Refining a nanobody against an archaeal UPF0212 protein

The starting design is a 113-residue nanobody set against UPF0212 protein FQU85_11945 from Halobacteria, or possibly one domain of it. All structures and effects described here are computational predictions, judged at the binding interface, and none is measured. Residues are numbered sequentially along each chain, without an antibody numbering scheme.

Target sequence: MDRRVVLEAAVPVYDVDTADEAVRIAIAKTGDSLNPDLNYVDIGPATRECPNCGEPENAAFVAADEGLVALELELTVYNVERDEHAARIARSELGRHLADVPLAVLDVADA

Starting nanobody: QVQLQESGGGLVQPGGSLRLSCAASGTDFNGYAMGWYRQAPGKERELVASIFVSVTSLYAESVEGRFTISRDNVKNTLYLQMNSLKPEDTAMYYCRDFETDSWGQGTQVTVSS

Folding the sequences together gives this model.
Amino acid sequence: MDRRVVLEAAVPVYDVDTADEAVRIAIAKTGDSLNPDLNYVDIGPATRECPNCGEPENAAFVAADEGLVALELELTVYNVERDEHAARIARSELGRHLADVPLAVLDVADA
Amino acid sequence: QVQLQESGGGLVQPGGSLRLSCAASGTDFNGYAMGWYRQAPGKERELVASIFVSVTSLYAESVEGRFTISRDNVKNTLYLQMNSLKPEDTAMYYCRDFETDSWGQGTQVTVSS
Repeated sequence: MDRRVVLEAAVPVYDVDTADEAVRIAIAKTGDSLNPDLNYVDIGPATRECPNCGEPENAAFVAADEGLVALELELTVYNVERDEHAARIARSELGRHLADVPLAVLDVADA
Repeated sequence: QVQLQESGGGLVQPGGSLRLSCAASGTDFNGYAMGWYRQAPGKERELVASIFVSVTSLYAESVEGRFTISRDNVKNTLYLQMNSLKPEDTAMYYCRDFETDSWGQGTQVTVSS
């Protein structure tokens, strides 16, 4: 059974002035790290909401030329029996390519 | 102004555990985006665990399954539970609040036999 896995990544970026710049650089940096082996992974800014009000928040925090960007990564894991196995495979594959980038599995669903 | 103070570091044998604490004080602290960094001698500082406003805990591959980040909002304290420690975990550990760009002074963790 094929499973769609969504992860969040906390990507540090440097020499940036704005949140928009940080997001663009984080996406490019992540894409470069995944190419060519994982070129099928969808990369985008994370969707985050204020826990108190539910309004969208920025995917990036920027201070002193340095940023931390929350990205969502999505891929399909093929031919797995369980959600936990799909999550572990996705986490491990992405982690090998994204050394020193914190990751968490957010969701696993049928593809 | 936000001040961060780490504690809980020390000398531990391989396979042991430590719990680091980062106490936050000052005005305007909300802790929506915080993390733990480490820096070993001769190496660049690396982000090993972070917690965002969504309360999602994220971990670097090298510490996944061994470290746990958590936050006590009543005490304004960020924690890092470190289990199954290895010699390569030896480093100065720092907490950071990204919104205020505040750093602690660090706490040393040394894992040796």

The nanobody lays CDR2 across the target's strands. Its Phe52 rests on target Ala10, Arg48, Leu68 and Ala70, while its Leu58 lies against Glu8, Ala9 and the stretch from Pro102 to Ala104. Binder Tyr59 makes backbone hydrogen bonds with target Leu103 and with Arg91, a helix residue that also forms a salt bridge with the binder's framework Glu61. In CDR1, Ala33 meets target Phe61. In CDR3, Arg96 pairs with target Glu66 and Phe98 touches target Leu68.

Each trial is built on and compared with the best design so far, called the template. Mutations always refer to the nanobody.

What does F52Y+L58I+D101W do to the starting design? Predicted affinity falls, and the template stays. The variant has no reliable placement, so only the old contacts offer clues. The mutations add a hydroxyl near target Ala10, Leu68 and Ala70, shift the branch point of a leucine fitted against the strands, and put a large ring in CDR3 beside target Ala63. Any of these could be responsible.

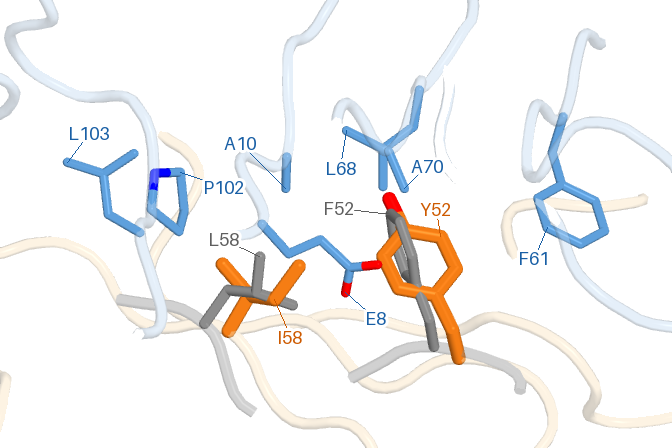
F52Y and L58I near target Ala10, Leu68, Ala70 and Pro102, with old side chains in gray, new ones in orange and target residues in blue. Each close-up shows one of several predicted models, with close polar atoms joined by dashes; only those that persist from model to model count as bonds in the text.

How does S50P fare in CDR2? It underperforms in silico and is dropped. Ser50 only grazes target Ala10 and Pro102, and the variant cannot be placed with confidence. With so little contact to lose, the cost may lie in the nanobody's own backbone, since proline removes an amide hydrogen and restricts rotation.

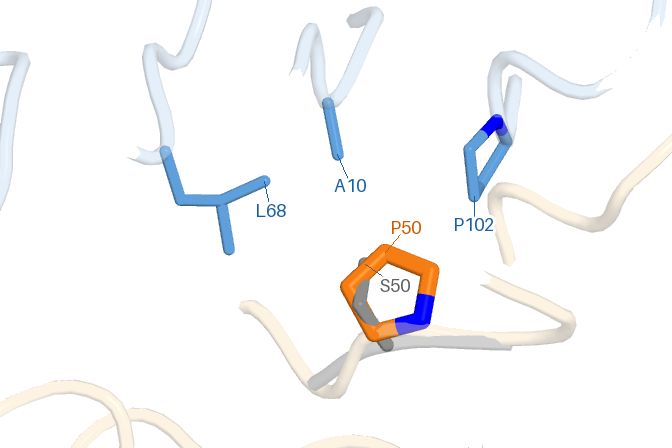
S50P, overlaid on the earlier design's pose, near target Ala10, Leu68 and Pro102.

What about A33P, in CDR1? Predicted affinity rises, and this variant becomes the template. Pro33 sits against target Phe61 as alanine did, while binder Glu99 loses its hold on that ring. The contacts alone do not explain the gain, but proline plausibly offers the aromatic ring more nonpolar surface and steadies the end of CDR1.

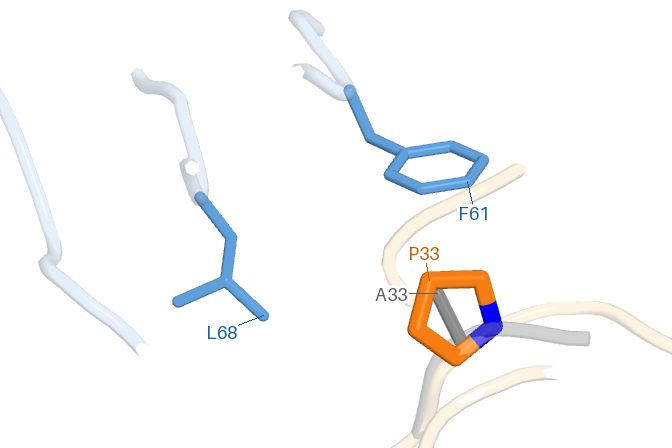
A33P beside target Phe61 and Leu68.

With Pro33 in place, what follows from S54Y+R96N+F98W? The combination is predicted to diminish binding sharply and is discarded. Ser54 had hydrogen bonded to target Arg48 and Glu57, Arg96 had paired with Glu66, and Phe98 had covered Leu68. No dependable pose emerges. Neutral asparagine cannot keep the salt bridge, which makes it a suspect, though both new aromatic side chains might also contribute.

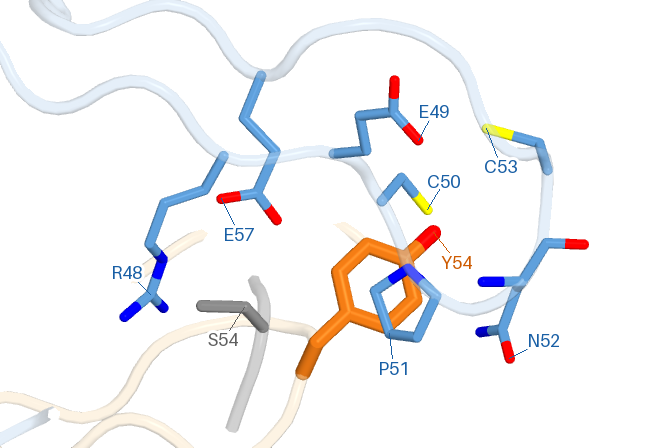
S54Y, overlaid on the earlier design's pose, among target Arg48, Pro51 and Glu57.

How does the template respond to P33W+F98R+D101I? Predicted affinity decreases steeply, so none of these is kept. The variant's position is uncertain. Tryptophan may be too large for the space beside target Phe61, and arginine brings a charge to where Phe98 met the nonpolar target Leu68. Their effects cannot be separated from that of isoleucine near target Ala63.

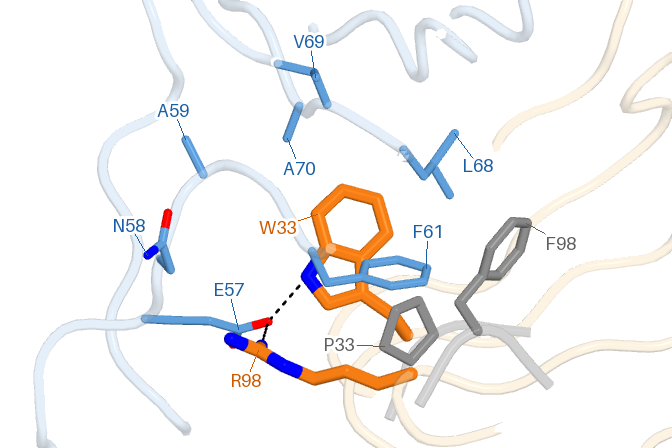
P33W and F98R near target Phe61, Leu68 and Ala70.

What happens with F52M+V53L+S57T, all in CDR2? This set outperforms the template in silico and replaces it. Met52 keeps target Leu68 and Ala70 but gives up Ala10, which binder Leu58 now reaches. Leu53 lies against target Phe61, where valine had touched Glu57, and Thr57 only brushes target Leu103 and Ala104. A flexible methionine and a longer leucine may fit this nonpolar surface more closely, although the credit belongs to the group.

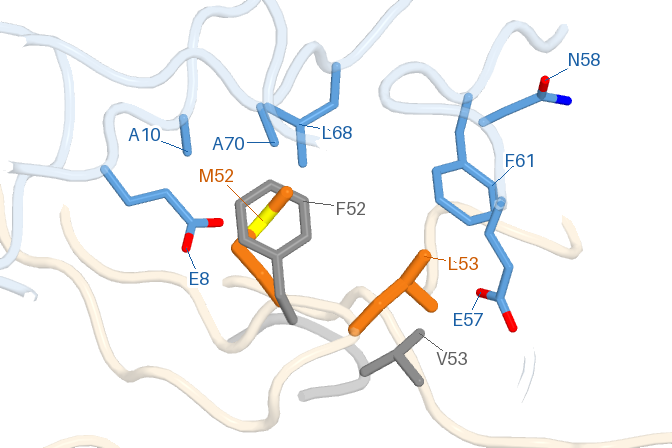
F52M and V53L near target Ala10, Glu57, Phe61, Leu68 and Ala70.

What is the effect of R96Q alone? It is predicted to be severely damaging, and Arg96 stays. Glutamine can form hydrogen bonds, but it is shorter and uncharged, so it cannot make the salt bridge with target Glu66. The model no longer settles on a pose. This suggests that the charge pair anchors CDR3, and that losing it could account for the earlier drop with R96N.

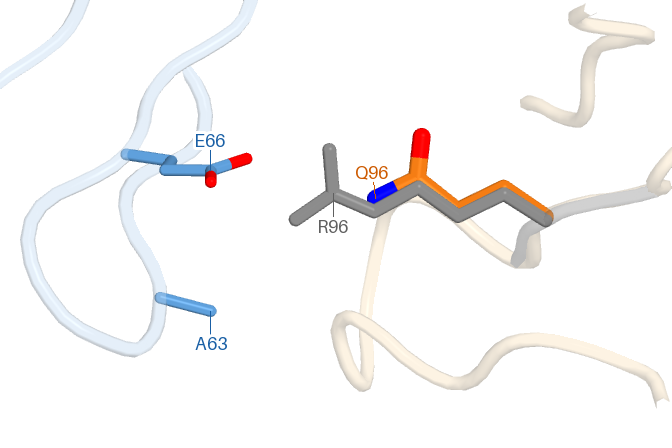
R96Q, overlaid on the earlier design's pose, near target Ala63 and Glu66.

Where does T57K lead? Predicted affinity falls, and threonine is retained. Thr57 skims target Leu103 and Ala104, whereas lysine skims only Ala104 and finds no acidic partner. Such faint contacts explain little, though a branched threonine may support the extended CDR2 backbone better.

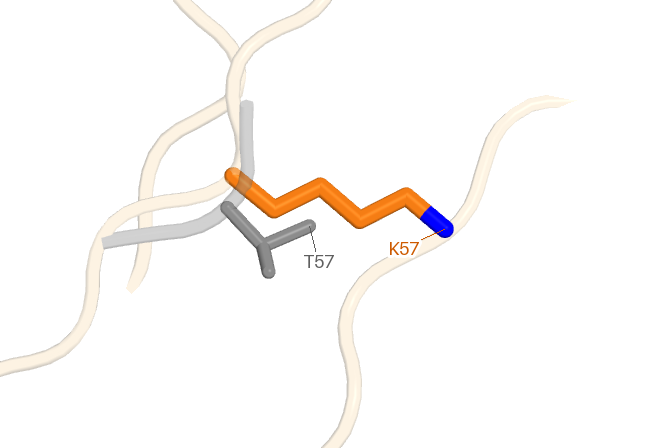
T57K, with no target residue close enough to be drawn.

What if M52F+L53V+S54G restores the starting residues at 52 and 53 and adds a glycine? The variant underperforms in silico and is set aside. Phe52 regains target Ala10, but Val53 leaves Phe61 for the loop residues Pro51 and Glu57. Gly54 has no lasting contact, where serine had grazed target Arg48, and binder Arg96 packs more closely on Glu66. The result fits a preference for Met52 with Leu53, though glycine may also loosen the loop.

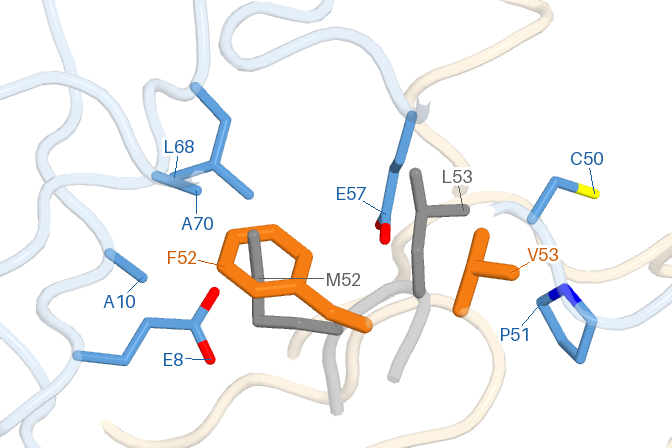
M52F and L53V near target Ala10, Pro51, Glu57, Leu68 and Ala70.

How does P33L compare with the template? Predicted affinity decreases greatly, so proline remains. Pro33 by now touches both Phe61 and Leu68 of the target, and the leucine variant yields no trustworthy pose. Leucine is thoroughly nonpolar, so the likelier problem is its length or the loss of proline's backbone constraint.

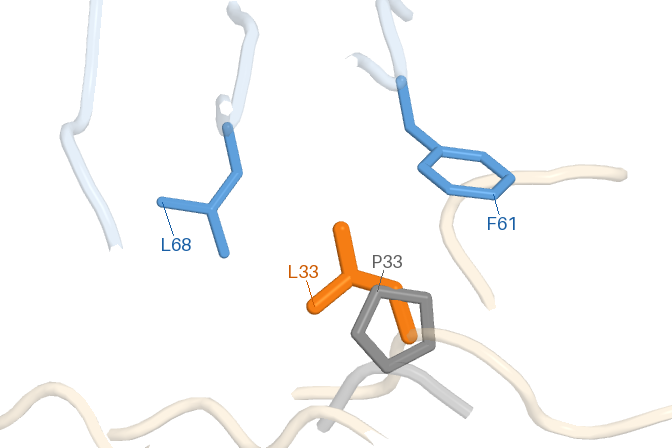
P33L beside target Phe61 and Leu68.

And P33V at the same position? It is predicted to diminish binding, less drastically than leucine, and is not adopted. Val33 keeps target Phe61 but misses Leu68, and binder Leu58 slips off target Ala10. With alanine also trailing proline, the site appears to favor the compact, rigid ring itself.

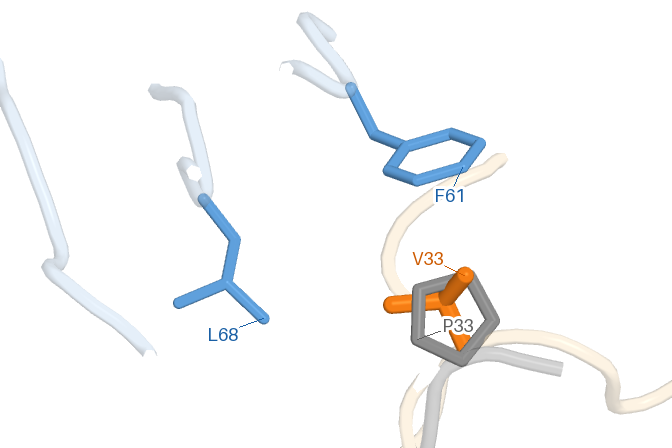
P33V beside target Phe61 and Leu68.

What comes of S54W? It is predicted to be tolerated, with essentially no change, and the template stands. Serine only grazes target Arg48, while tryptophan spreads over Glu49, Cys50, Pro51 and Glu57 and hydrogen bonds to Glu57. The added contacts bring no net gain, perhaps because holding a target loop in place costs as much as it returns. There is evidently room here for a large ring, at least in this template.

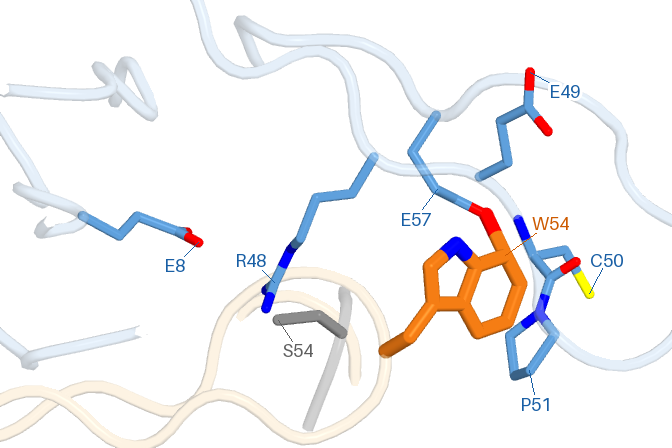
S54W among target Arg48, Glu49, Cys50, Pro51 and Glu57.

How does M52I+Y59F+E99W turn out? Predicted affinity falls a long way, and the set is discarded. Ile52 touches target Ala10 but abandons Leu68 and Ala70, and binder Leu53 loses target Phe61. Trp99 now rests on that ring, which glutamate had hardly reached. Phe59 preserves the backbone hydrogen bonds to target Arg91 and Leu103. The lost nonpolar packing is the most visible explanation, but no single mutation is isolated.

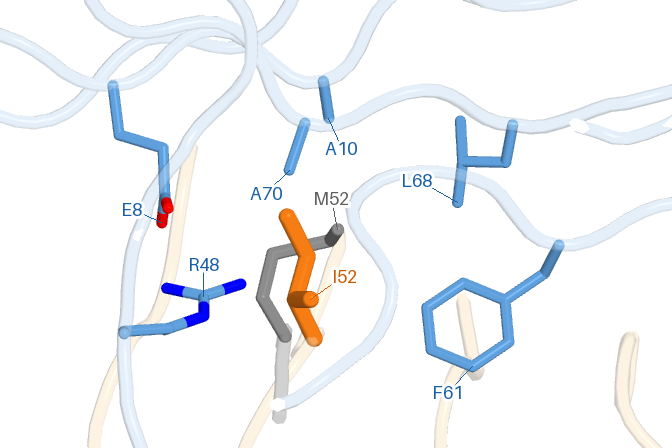
M52I near target Ala10, Phe61, Leu68 and Ala70.

What does S50P+L53Y+T57P do to CDR2? The variant underperforms in silico and is not carried forward. Pro50 settles on target Pro102, where serine had grazed Ala10 and Leu68. Tyr53 adds target Glu57 to its Phe61 contact, Pro57 stays as marginal as threonine, and binder Thr56 gains target Leu106. However, Pro33 loses target Leu68 and Met52 loses Ala70. The prolines or the tyrosine may shift CDR2 enough to trade central packing for peripheral contacts.

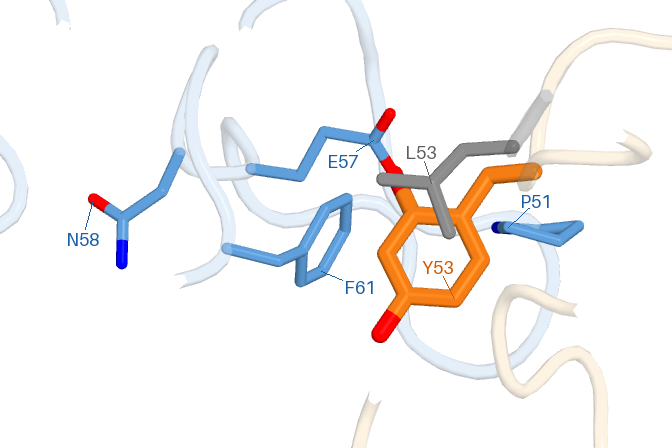
L53Y near target Pro51, Glu57 and Phe61.

What is the result of P33E+T56A+L58K? It is predicted to be highly damaging, leaving the template unchanged. No convincing pose is found. Glutamate replaces the proline against target Phe61 and Leu68, and lysine replaces a leucine lying on target Ala9, Ala10 and Pro102 to Ala104. Burying charges on these surfaces is probably costly, even with target Glu8 nearby. Thr56 had only faint contacts to lose, though its share is unknown.

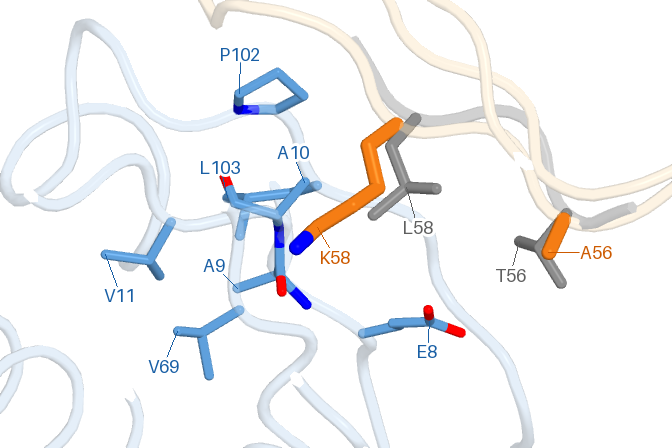
L58K and T56A, overlaid on the earlier design's pose, near target Glu8, Ala9, Ala10, Pro102 and Leu103.

What does D101T do in CDR3? It is predicted to boost binding and becomes the template. Aspartate lay against target Ala63, whereas threonine merely brushes Ala64, so the benefit seems indirect. Binder Arg96 gains a hydrogen bond to the backbone of target Ala63, Phe98 reaches target Phe61, and framework Leu47 reaches target Pro12, although Leu58 lets go of Ala10. Removing a negative charge may free Arg96 to engage the target and ease repulsion from its acidic surface.

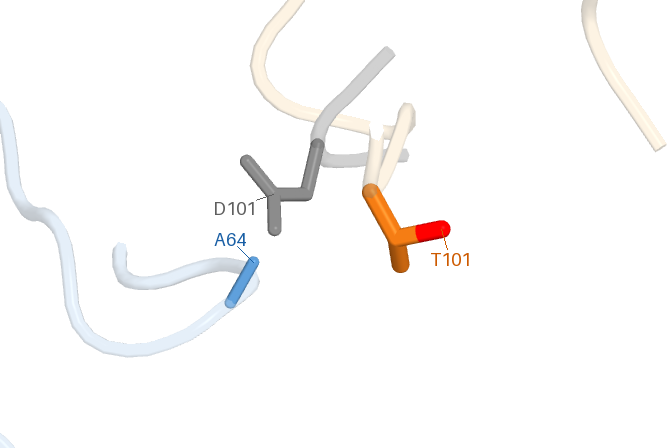
D101T near target Ala64, with the old binder overlaid on the new pose.

The best design overall carries A33P+F52M+V53L+S57T+D101T. It far outperforms the starting nanobody in silico, and its interface is predicted with confidence.

Final nanobody: QVQLQESGGGLVQPGGSLRLSCAASGTDFNGYPMGWYRQAPGKERELVASIMLSVTTLYAESVEGRFTISRDNVKNTLYLQMNSLKPEDTAMYYCRDFETTSWGQGTQVTVSS

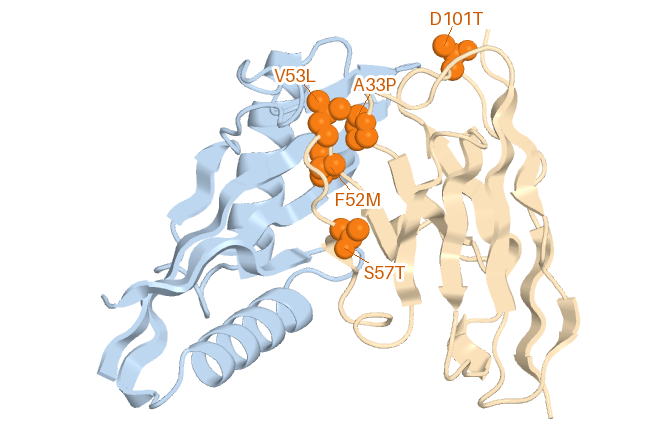
The final complex, with the target in pale blue, the nanobody in pale orange and the side chains that differ from the start as orange spheres.

The predictions favor a binder that covers the target's nonpolar patch of Phe61, Leu68 and Ala70 with closely fitted side chains: proline at 33, flexible methionine at 52 together with leucine at 53, and phenylalanine at 98. Beside this patch, they favor arginine at 96 to pair with target Glu66, and a small neutral threonine over aspartate at 101. On the other side, the best design retains Leu58 against the target strands, the backbone hydrogen bonds of Tyr59, and the salt bridge from binder Glu61 to target Arg91, though none of these was tested alone.

The same predictions argue against neutralizing Arg96, replacing Pro33, or placing proline at 50 or lysine at 57. Less directly, they disfavor charges on the nonpolar surfaces and changes that pull the binder off target Leu68 and Ala70. Extra bulk at 54 can be accommodated, but reaching farther over the target loop around Pro51 and Glu57 brings no predicted gain.